# Designing an antibody Fv against methylated-DNA–protein-cysteine methyltransferase

The target is methylated-DNA–protein-cysteine methyltransferase: MAKELGYTMMDSPIGPLLLASTEEGLCYIQFANEQDGLAPLVRWCKKTFVGITPTRNDAINEPAKIQLEEYFAGKRKTFDVPTVLYGTPFQKSVWNELSNIPYGETRSYKDIALAIGAAKAVRAIGGANNRNPIPVIIPCHRVIGSNGALVGYGGGLSIKEYLLSLEEGPLFAHASS

The starting Fv, numbered sequentially along each chain: VH: QVQLQESGPGLVAPSQSLSITCTVSGFSKTKSNDNWVRQPPGKGLEWLGMIFRYGTKHYNSALKSRLSISKDNSKSQVFLKMNSLHTDDTARYYCAREQKGGKQYWGQGTTLTVSS VL: DIVLTQSPASLSASVGETVTITCRASGNIFSYLAWYQQKQGKSPQLLVYSASNLADGVPSRFSGSGSGTQYSLKINSLQPEDFGSYYCQHYGFDLRTFGGGTKLEIK

Computed backbone of the complex, before any changes:
């Protein structure tokens, strides 16, 4: 039972994205061009799998790429591509709870902590949120401070602000088809 | 009706600093992105920087080391600071507000002359 | 950074003519493109956003089109009030960039 990990590149309004999937589903998204993204992907694979080297595979990632393009165009609000999460049990509990936050809504870090039964772990929620391996699709951008502040984001606060703005209705409207 | 008005010093010597205030009035109750744009005499528009609706800030990469933008929501004011002025910083300086639904508002602009 | 190349730099036309101004981006801007009109001595005014959406109050003789790296503003049946300068602008997730402008003059 050999696992293969295929990656692809896509362009987007927030810059190039690297997507990676196994036959079980999408497991990795990175805000990077191919030149800057490959070494981190290889390192992530070494930590996550035994004996897997990522190879280019556009076809395995095509469903996720299409849905992300639709999302950035403002035409898609939910994702239905299969995903697989690799992480600690705590991280996965956080990331699974993030997936319950509807498009255009936000939650506080405290809300997430309460929802997973870890009310005293608010700082650890922030850490797990920032280490989300599948950003955009797993909506870590929808978690903000209790006072509405943007606290942190693995891809930088500019991307977080863009994603929130897209979902709330952009001030400058996104292009429609 | 939303209105923007810039106020600044008019004339400044080289190597000094510029401070311009954009005051917003009218029915401006929604979140906004606020921009600074300048136009040298007889030339095109040059974007200087912005502060986004959630408070993130971005600047023209060529001018970034000399620029600072800030905002005071309680006074409905947006501020531009620019250090180390040169004579080629002489321009009309505009503030511009972007709001939901493609709505934009521009001030009339204020002229800065940088001269010894 | 995205560079916008606007052409022509200047254009002469008569009232009633149709004119087209183009804006080419150095990379895909995903239709995050606006068009502005600036009459002499006045502030810029938004005409088009999202490549093809007319701003409130803009006459239907204006239209924007394009995608990817190529965009156009078309003005049908020019009116006297349409003469002035026109700018395209890319509005990215983290910055804004203006084209060099097109001066539209009466022939």
């Amino acid at each position: 039972m050999a696992k293969e990990l295929g990656y692809t590149m896509m362009d987007s309004p927030i810059g190039p994205l690297l997507l990676a999937s196994t036959e079980e589903g999408l497991c990795y998204i990175q805000f990077a061009n191919e030149q800057d993204g490959l070494a981190p992907l290889v390192r992530w694979c070494k930590k996550t799998f035994v004996g897997i080297t990522p190879t280019r595979n556009d076809a395995i990632n095509e469903p996720a790429k299409i849905q992300l393009e639709e999302y950035f165009a403002g035409k898609r609000k939910t994702f239905d591509v299969p995903t697989v999460l690799y992480g600690t049990p705590f991280q996965k509990s956080v990331w699974n709870e993030l997936s319950n936050i509807p498009y255009g809504e936000t939650r506080s870090y405290k809300d997430i902590a309460l929802a997973i039964g870890a009310a005293k772990a608010v700082r650890a929620i922030g850490g797990a949120n920032n280490r989300n391996p599948i950003p955009v699709i797993i909506p870590c951008h929808r978690v903000i401070g209790s006072n509405g502040a943007l606290v942190g984001y693995g891809g930088g606060l500019s991307i977080k602000e863009y994603l929130l703005s897209l979902e709330e209705g952009p001030l400058f409207a996104h292009a429609s088809s | 009706q939303v209105q923007l008005q810039e106020s600044g010093p008019g004339l400044v010597a080289p190597s000094q600093s510029l401070s311009i205030t954009c005051t917003v009035s009218g029915f401006s109750k929604t979140k906004s992105n606020d921009n600074w744009v300048r136009q040298p005499p007889g030339k095109g528009l040059e974007w200087l920087g912005m502060i986004f609706r959630y408070g993130t800030k971005h600047y023209n990469s060529a001018l970034k080391s000399r620029l600072s933008i800030s905002k005071d929501n309680s006074k409905s004011q947006v501020f531009l600071k620019m250090n180390s002025l040169h004579t080629d910083d002489t321009a009309r300086y505009y503030c511009a507000r972007e709001q939901k639904g493609g709505k934009q508002y521009w001030g009339q602009g204020t002229t800065l002359t940088v001269s010894s | 950074d995205i560079v916008l190349t606007q052409s022509p730099a200047s254009l002469s036309a008569s009232v009633g003519e149709t004119v087209t101004i183009t804006c080419r981006a150095s990379g895909n801007i995903f239709s995050y493109l606006a068009w502005y009109q600036q009459k002499q001595g006045k502030s810029p005014q938004l005409l088009v956003y999202s490549a093809s959406n007319l701003a409130d109050g803009v006459p239907s003789r204006f239209s924007g089109s394009g995608s990817g790296t190529q965009y156009s503003l078309k003005i049908n049946s020019l009116q006297p009030e349409d003469f002035g300068s026109y700018y395209c602008q890319h509005y990215g997730f983290d910055l804004r960039t203006f084209g060099g402008g097109t001066k539209l003059e009466i022939k």

All structures and binding effects described here are computer predictions, not measurements.

## Heavy-chain loops and light-chain aromatics

What does heavy-chain N33I+G102P do to the starting design?

Predicted binding is weaker. N33 rests against target L171, whereas I33 only grazes it. Proline, which has no backbone NH, loses G102's backbone hydrogen bond with L171 and meets target A173 instead. Heavy-chain K31 gains a salt bridge to target E168, but heavy-chain R53 lets go of target S165, G169 and L171.

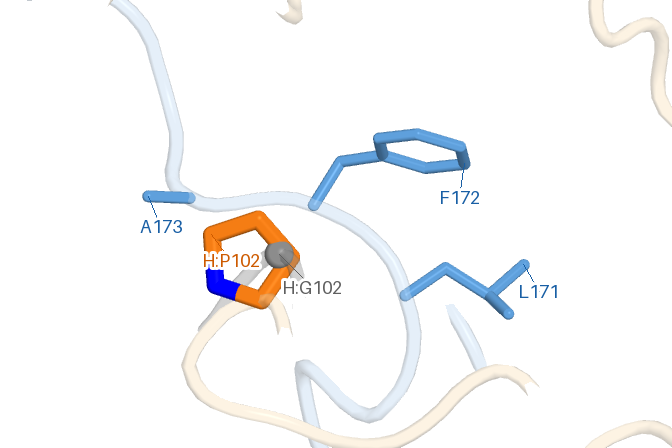
Heavy-chain G102P near target L171, F172 and A173, with the old binder overlaid on the new pose (old side chain gray, new orange, target blue). In every panel, a dashed line is a polar contact in that particular model; the text counts only contacts that most of the models share.

How does heavy-chain F52K+Q99L+G101V with light-chain F30N fare?

It is predicted to bind far more weakly, and no reliable pose emerges. Two contacting rings disappear: heavy-chain F52 from target E161, and light-chain F30 from target D11, S12 and P13. Lost packing is a plausible cause, though no substitution is isolated.

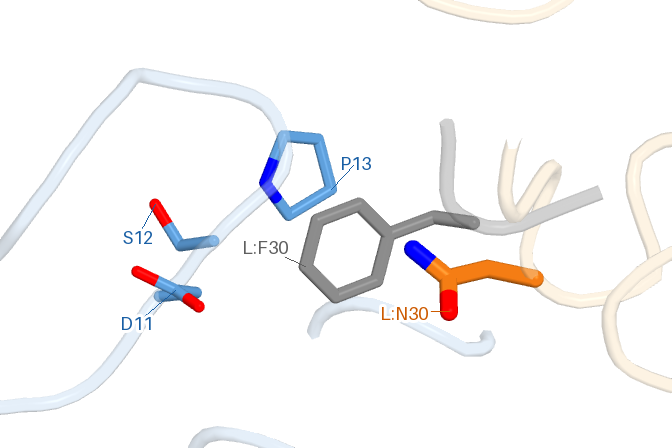
Light-chain F30N beside target D11, S12 and P13.

What follows from heavy-chain Y54G with light-chain Y32R?

Predicted binding is much weaker, and the Fv's placement becomes uncertain. Both tyrosines combine packing with hydrogen bonds, Y54 around target E161 and E168, Y32 around target Y162 and H174. Glycine offers no side chain and arginine no aromatic ring, so either change could contribute.

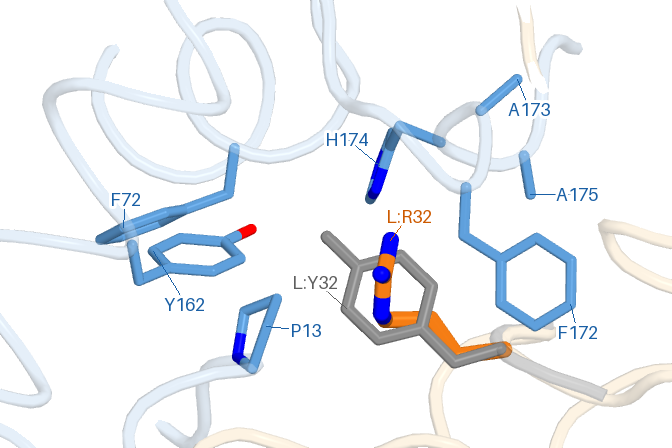
Light-chain Y32R overlaid on the earlier pose, near target P13, Y162 and H174.

What about light-chain Y32L+F93Y?

This step weakens predicted binding. Y32 reaches target P13, Y162 and H174, while F93 lies against the largely nonpolar patch of target I14, S158, I159 and Y162. The pose shifts, and each replacement keeps only Y162. The added hydroxyl at 93 may suit that patch poorly, but it is not tested alone.

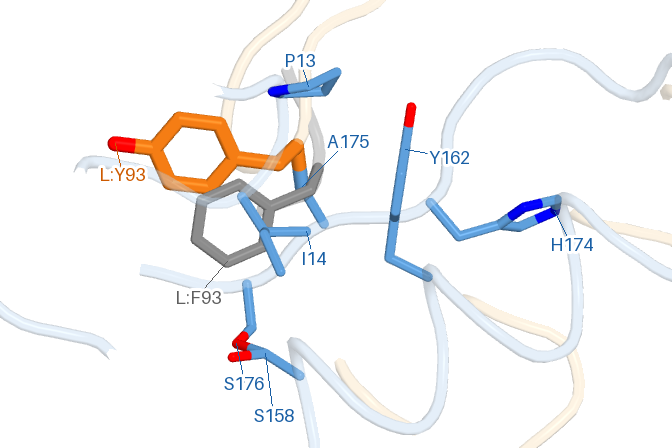
Light-chain F93Y with target I14, S158 and Y162.

What does heavy-chain N33I do alone?

Predicted binding is weaker. Isoleucine contacts target L171 as asparagine does, yet heavy-chain R53 again loses target S165, G169 and L171. The cost may be indirect, since the contact at position 33 does not explain it.

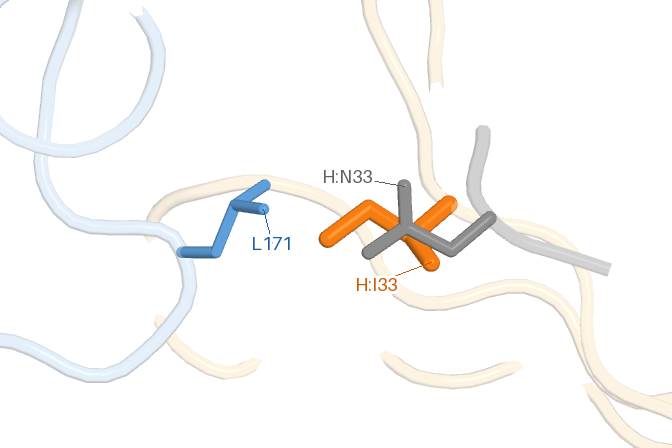
Heavy-chain N33I beside target L171.

How does heavy-chain F52S+Y54D with light-chain Y49W+Y91K compare?

Modelled binding is far weaker, with no dependable pose. In the incumbent, still the starting design, light-chain Y49 and Y91 both lean on target F172. Lysine could bring an unwelcome charge to that ring, and aspartate at heavy-chain 54 could repel target E161 and E168.

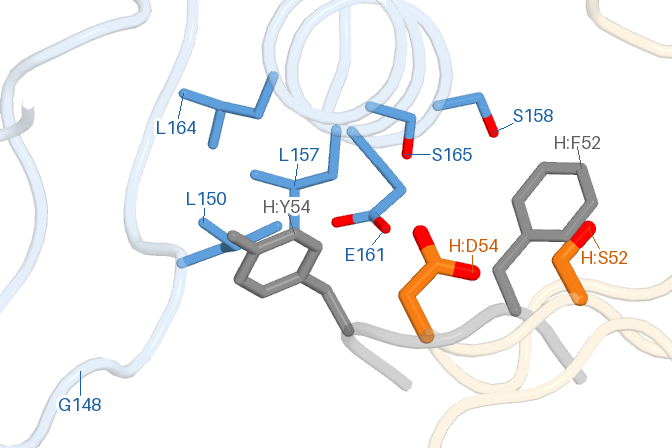
Heavy-chain F52S+Y54D near target L150, E161 and L164.

## Around the target's E161–E168 helix and the loop beyond

What is the effect of heavy-chain K31S?

Predicted binding becomes much weaker. K31 only brushes target L171, while serine hydrogen-bonds to target E168. Heavy-chain G101 also gains a backbone bond to target P170, but heavy-chain N33 loses target L171 and heavy-chain R53 loses target S165 and G169. These mixed changes do not explain so large a drop.

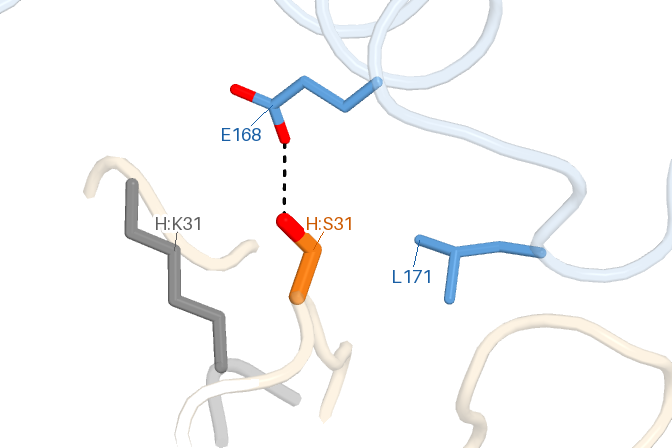
Heavy-chain K31S with target E168 and L171.

What comes of heavy-chain E98M with light-chain Q89I?

The pair gives weaker predicted binding. E98 sits against target F172, and Q89 lightly touches it. In the shifted pose, M98 merely skims target L171 and I89 has no lasting contact. More hydrophobic side chains bring no extra packing here.

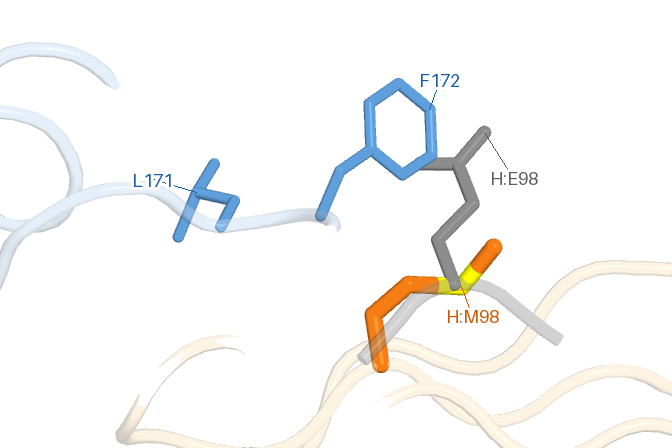
Heavy-chain E98M near target L171 and F172.

How does heavy-chain Y54R+Q99E fare?

Predicted binding is essentially unchanged, so the incumbent stays. Arginine's long side chain preserves tyrosine's packing against target L150, E161 and L164, and a salt bridge replaces the hydrogen bond to target E168. Position 99 loses a faint touch on target L171. Heavy-chain N33 and R53 shed the same contacts as with K31S, so those losses alone are a poor guide to the outcome.

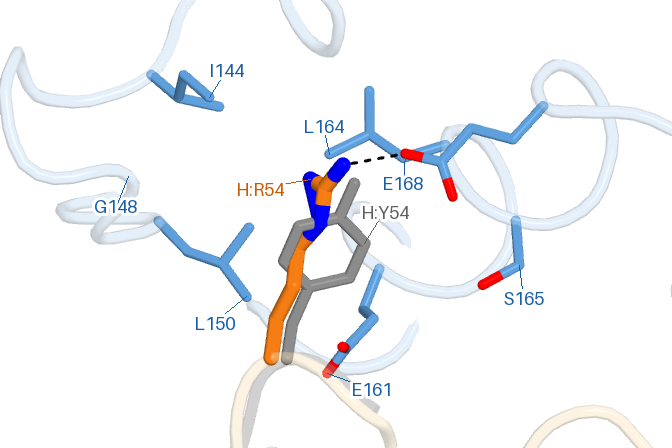
Heavy-chain Y54R among target L150, E161, L164 and E168.

What happens with heavy-chain N33I+Y54R+G102P+Q104N?

Predicted binding is stronger, and this becomes the incumbent. In a shifted pose, I33 reaches target P170 as well as L171, R54 forms its salt bridge to target E168, and N104 settles against target F172, which glutamine hardly touches. P102 gives up the backbone bond to target L171.

Three of these substitutions appear in earlier steps that bring no gain, which suggests that context matters. Q104N is the newcomer, but nothing separates its effect from that of the combination.

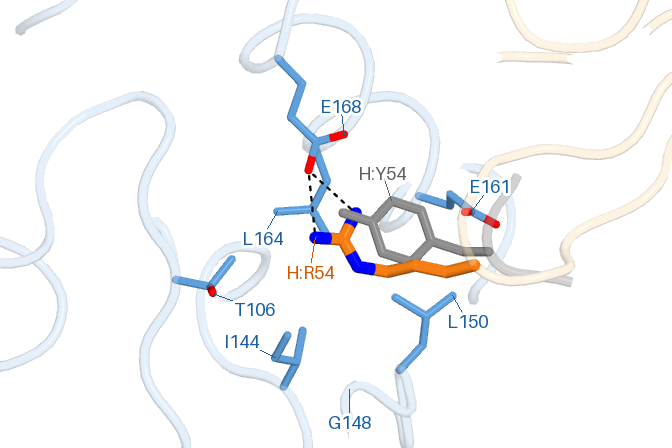
Heavy-chain Y54R with target I144, L150, E161 and E168.

What does heavy-chain R53Q do to this incumbent?

It strengthens predicted binding and is carried forward. Glutamine keeps the backbone hydrogen bond to target E161 but forfeits the salt bridge to target E168. Heavy-chain K31 and P102 gain packing against target P170 and F172, respectively. With heavy-chain R54 already pairing with E168, a second arginine may be redundant, and a smaller neutral residue may let nearby loops settle.

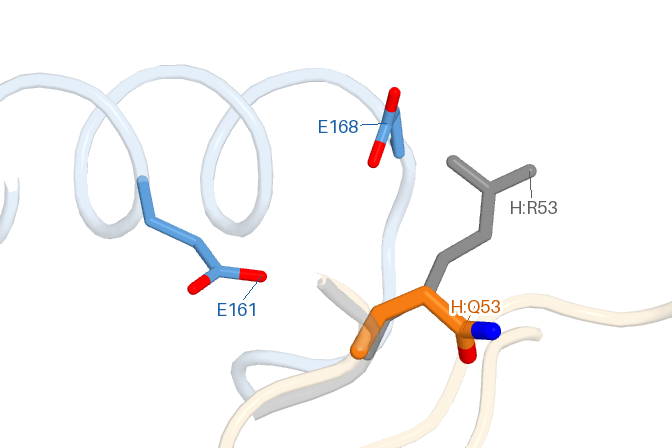
Heavy-chain R53Q beside target E161 and E168.

## The target's P13 loop and the surrounding interface

What results from light-chain F30Q+Y32W?

Computed binding is far weaker. F30 covers target D11, S12 and P13, whereas glutamine scarcely reaches the first two. W32 contacts target P13 and F72 but lacks tyrosine's hydrogen bonds to target Y162 and the F72 backbone, and its packing against target A173. Poorer coverage of the loop or tryptophan's bulk could be responsible.

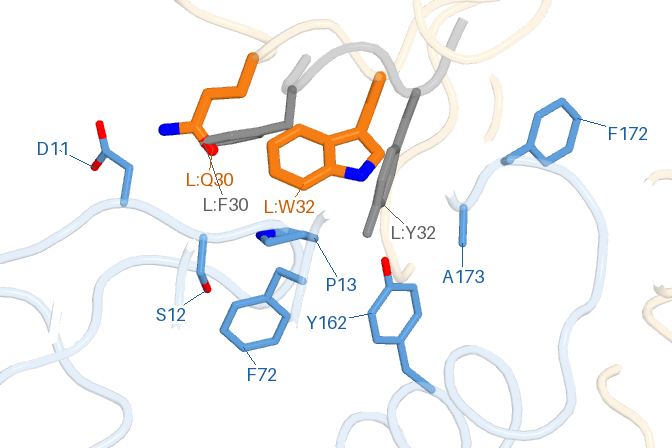
Light-chain F30Q+Y32W near target D11, S12, P13 and F72.

How does light-chain F30Y+N53R+F93L+R96N compare?

Predicted binding is much weaker, and the complex cannot be modelled with confidence. N53 and R96 make only marginal contacts in the incumbent, while F30 covers the target's P13 loop and F93 its I14 patch. That makes the phenylalanine replacements natural suspects, though unproven ones.

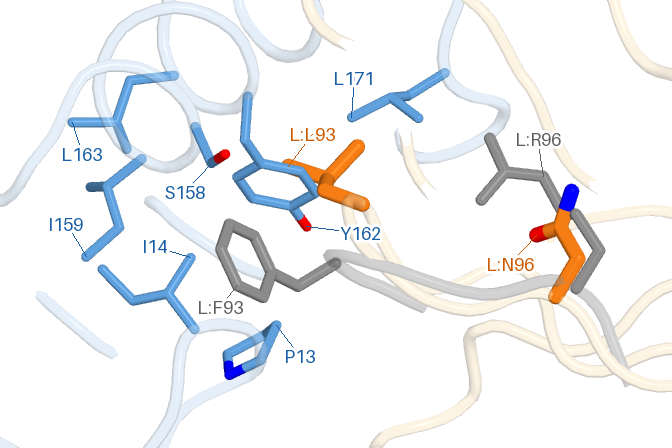
Light-chain F93L+R96N overlaid on the earlier pose, near target I14, I159, Y162 and L171.

What about heavy-chain T56Y+K100R?

The variant has far weaker predicted binding and no trustworthy pose. T56 fits against target S158 and E161 and hydrogen-bonds to the latter, while K100 rests on target G169. Tyrosine may be too large for threonine's place, although the arginine could also matter.

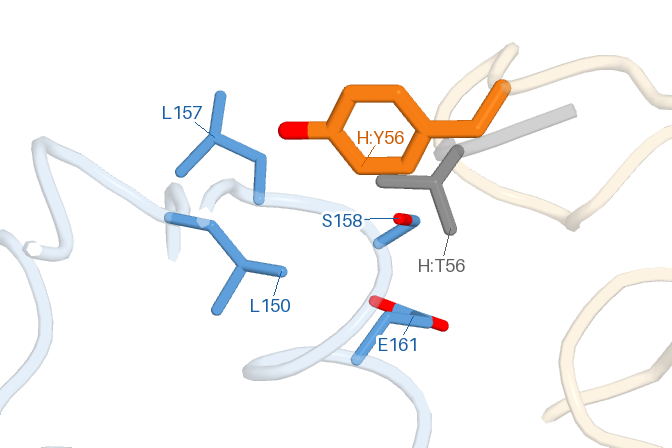
Heavy-chain T56Y near target L157, S158 and E161.

What does light-chain F30Y+Y32F do?

Predicted binding weakens sharply. Y30 retains its packing and adds a hydrogen bond to the backbone of target S12. F32 keeps target P13 but loses target A173 and the bonds to target F72 and Y162, and light-chain L46 parts from target F172. Moving a hydroxyl between these rings appears to disturb packing farther away.

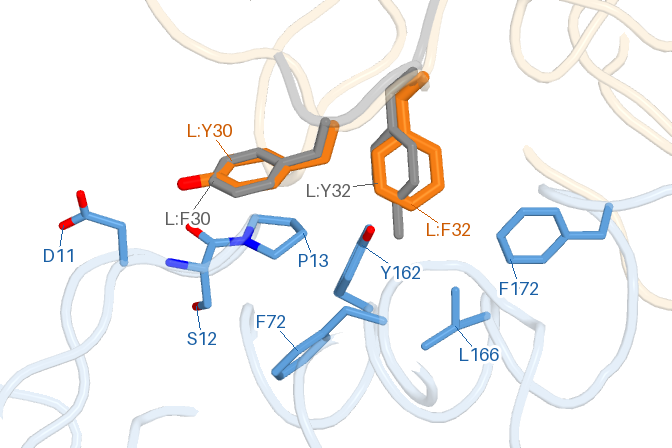
Light-chain F30Y+Y32F with target S12, P13, F72 and Y162.

What follows from heavy-chain K31I with light-chain F30G+Y49E+S50A?

Binding is predicted to be far weaker, with no clear pose. In the incumbent, K31 lies against target E168 and P170, F30 covers the target's P13 loop, Y49 contacts target F172, and S50 hydrogen-bonds to the F172 backbone. Removing a positive charge, two rings and serine's hydroxyl probably undermines several patches at once.

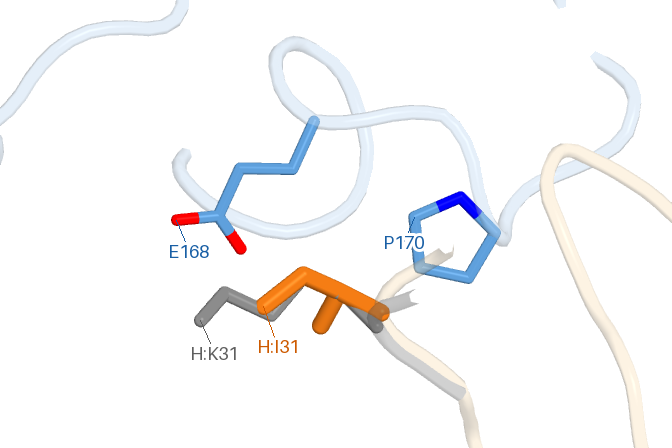
Heavy-chain K31I overlaid on the earlier pose, beside target E168 and P170.

How does light-chain Y32L+G92K fare?

Predicted binding is stronger, and both substitutions are kept. Leucine preserves packing against target P13 and A173 without tyrosine's hydrogen bonds, so those bonds are dispensable in this setting. G92 barely reaches target Y162, whereas lysine adds a contact with P13, plausibly through its hydrocarbon stem. Y32L also appears in an earlier, unfavorable pairing on a different background, so neither substitution earns sole credit.

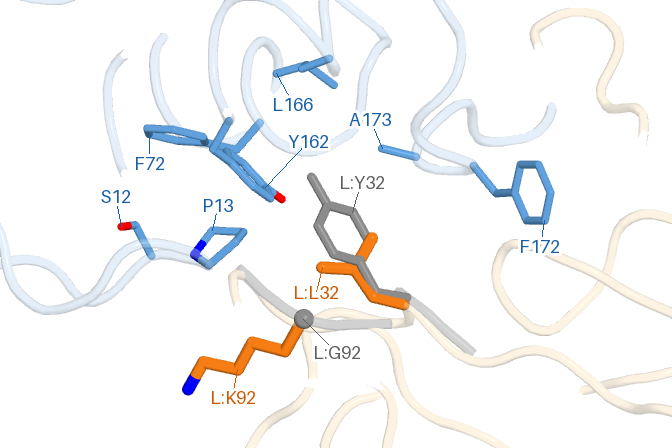
Light-chain Y32L+G92K around target P13, Y162 and A173.

## The whole interface

The best design carries heavy-chain N33I+R53Q+Y54R+G102P+Q104N and light-chain Y32L+G92K. Its predicted binding is far stronger than the starting design's, and its interface is modelled with confidence.

Its sequence is: VH: QVQLQESGPGLVAPSQSLSITCTVSGFSKTKSIDNWVRQPPGKGLEWLGMIFQRGTKHYNSALKSRLSISKDNSKSQVFLKMNSLHTDDTARYYCAREQKGPKNYWGQGTTLTVSS VL: DIVLTQSPASLSASVGETVTITCRASGNIFSLLAWYQQKQGKSPQLLVYSASNLADGVPSRFSGSGSGTQYSLKINSLQPEDFGSYYCQHYKFDLRTFGGGTKLEIK

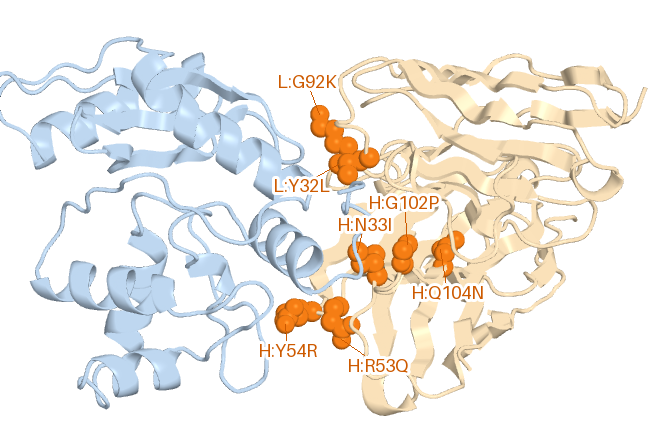
The final complex, with the target pale blue, the binder pale orange and side chains that differ from the start as orange spheres.

Along the target's acidic helix, the predictions favor packing combined with polar contacts. Heavy-chain 54 suits a large side chain that spans target L150 and L164 and bonds to E168, as arginine or tyrosine does. Beside R54, neutral glutamine is preferred to arginine at heavy-chain 53. Heavy-chain F52 and the small, polar T56 hold target E161, and lysine is favored over serine at heavy-chain 31.

On the following loop, the favored design surrounds target F172 with light-chain L46, Y49 and Y91 and heavy-chain E98, P102 and N104. Light-chain S50 and Y91 hydrogen-bond to its backbone. Nonpolar heavy-chain I33 covers target P170 and L171, but it is favored only in combination.

Around target P13 and I14, the predictions favor phenylalanine at light-chain 30 and 93, with light-chain L32 and K92 together supplying aliphatic packing.

The predictions disfavor designs that replace those two phenylalanines, put glycine or aspartate at heavy-chain 54, enlarge heavy-chain 56, or place charges at light-chain 49 or 91. Each of these warnings comes from steps with several substitutions, so the blame on any one position remains an inference.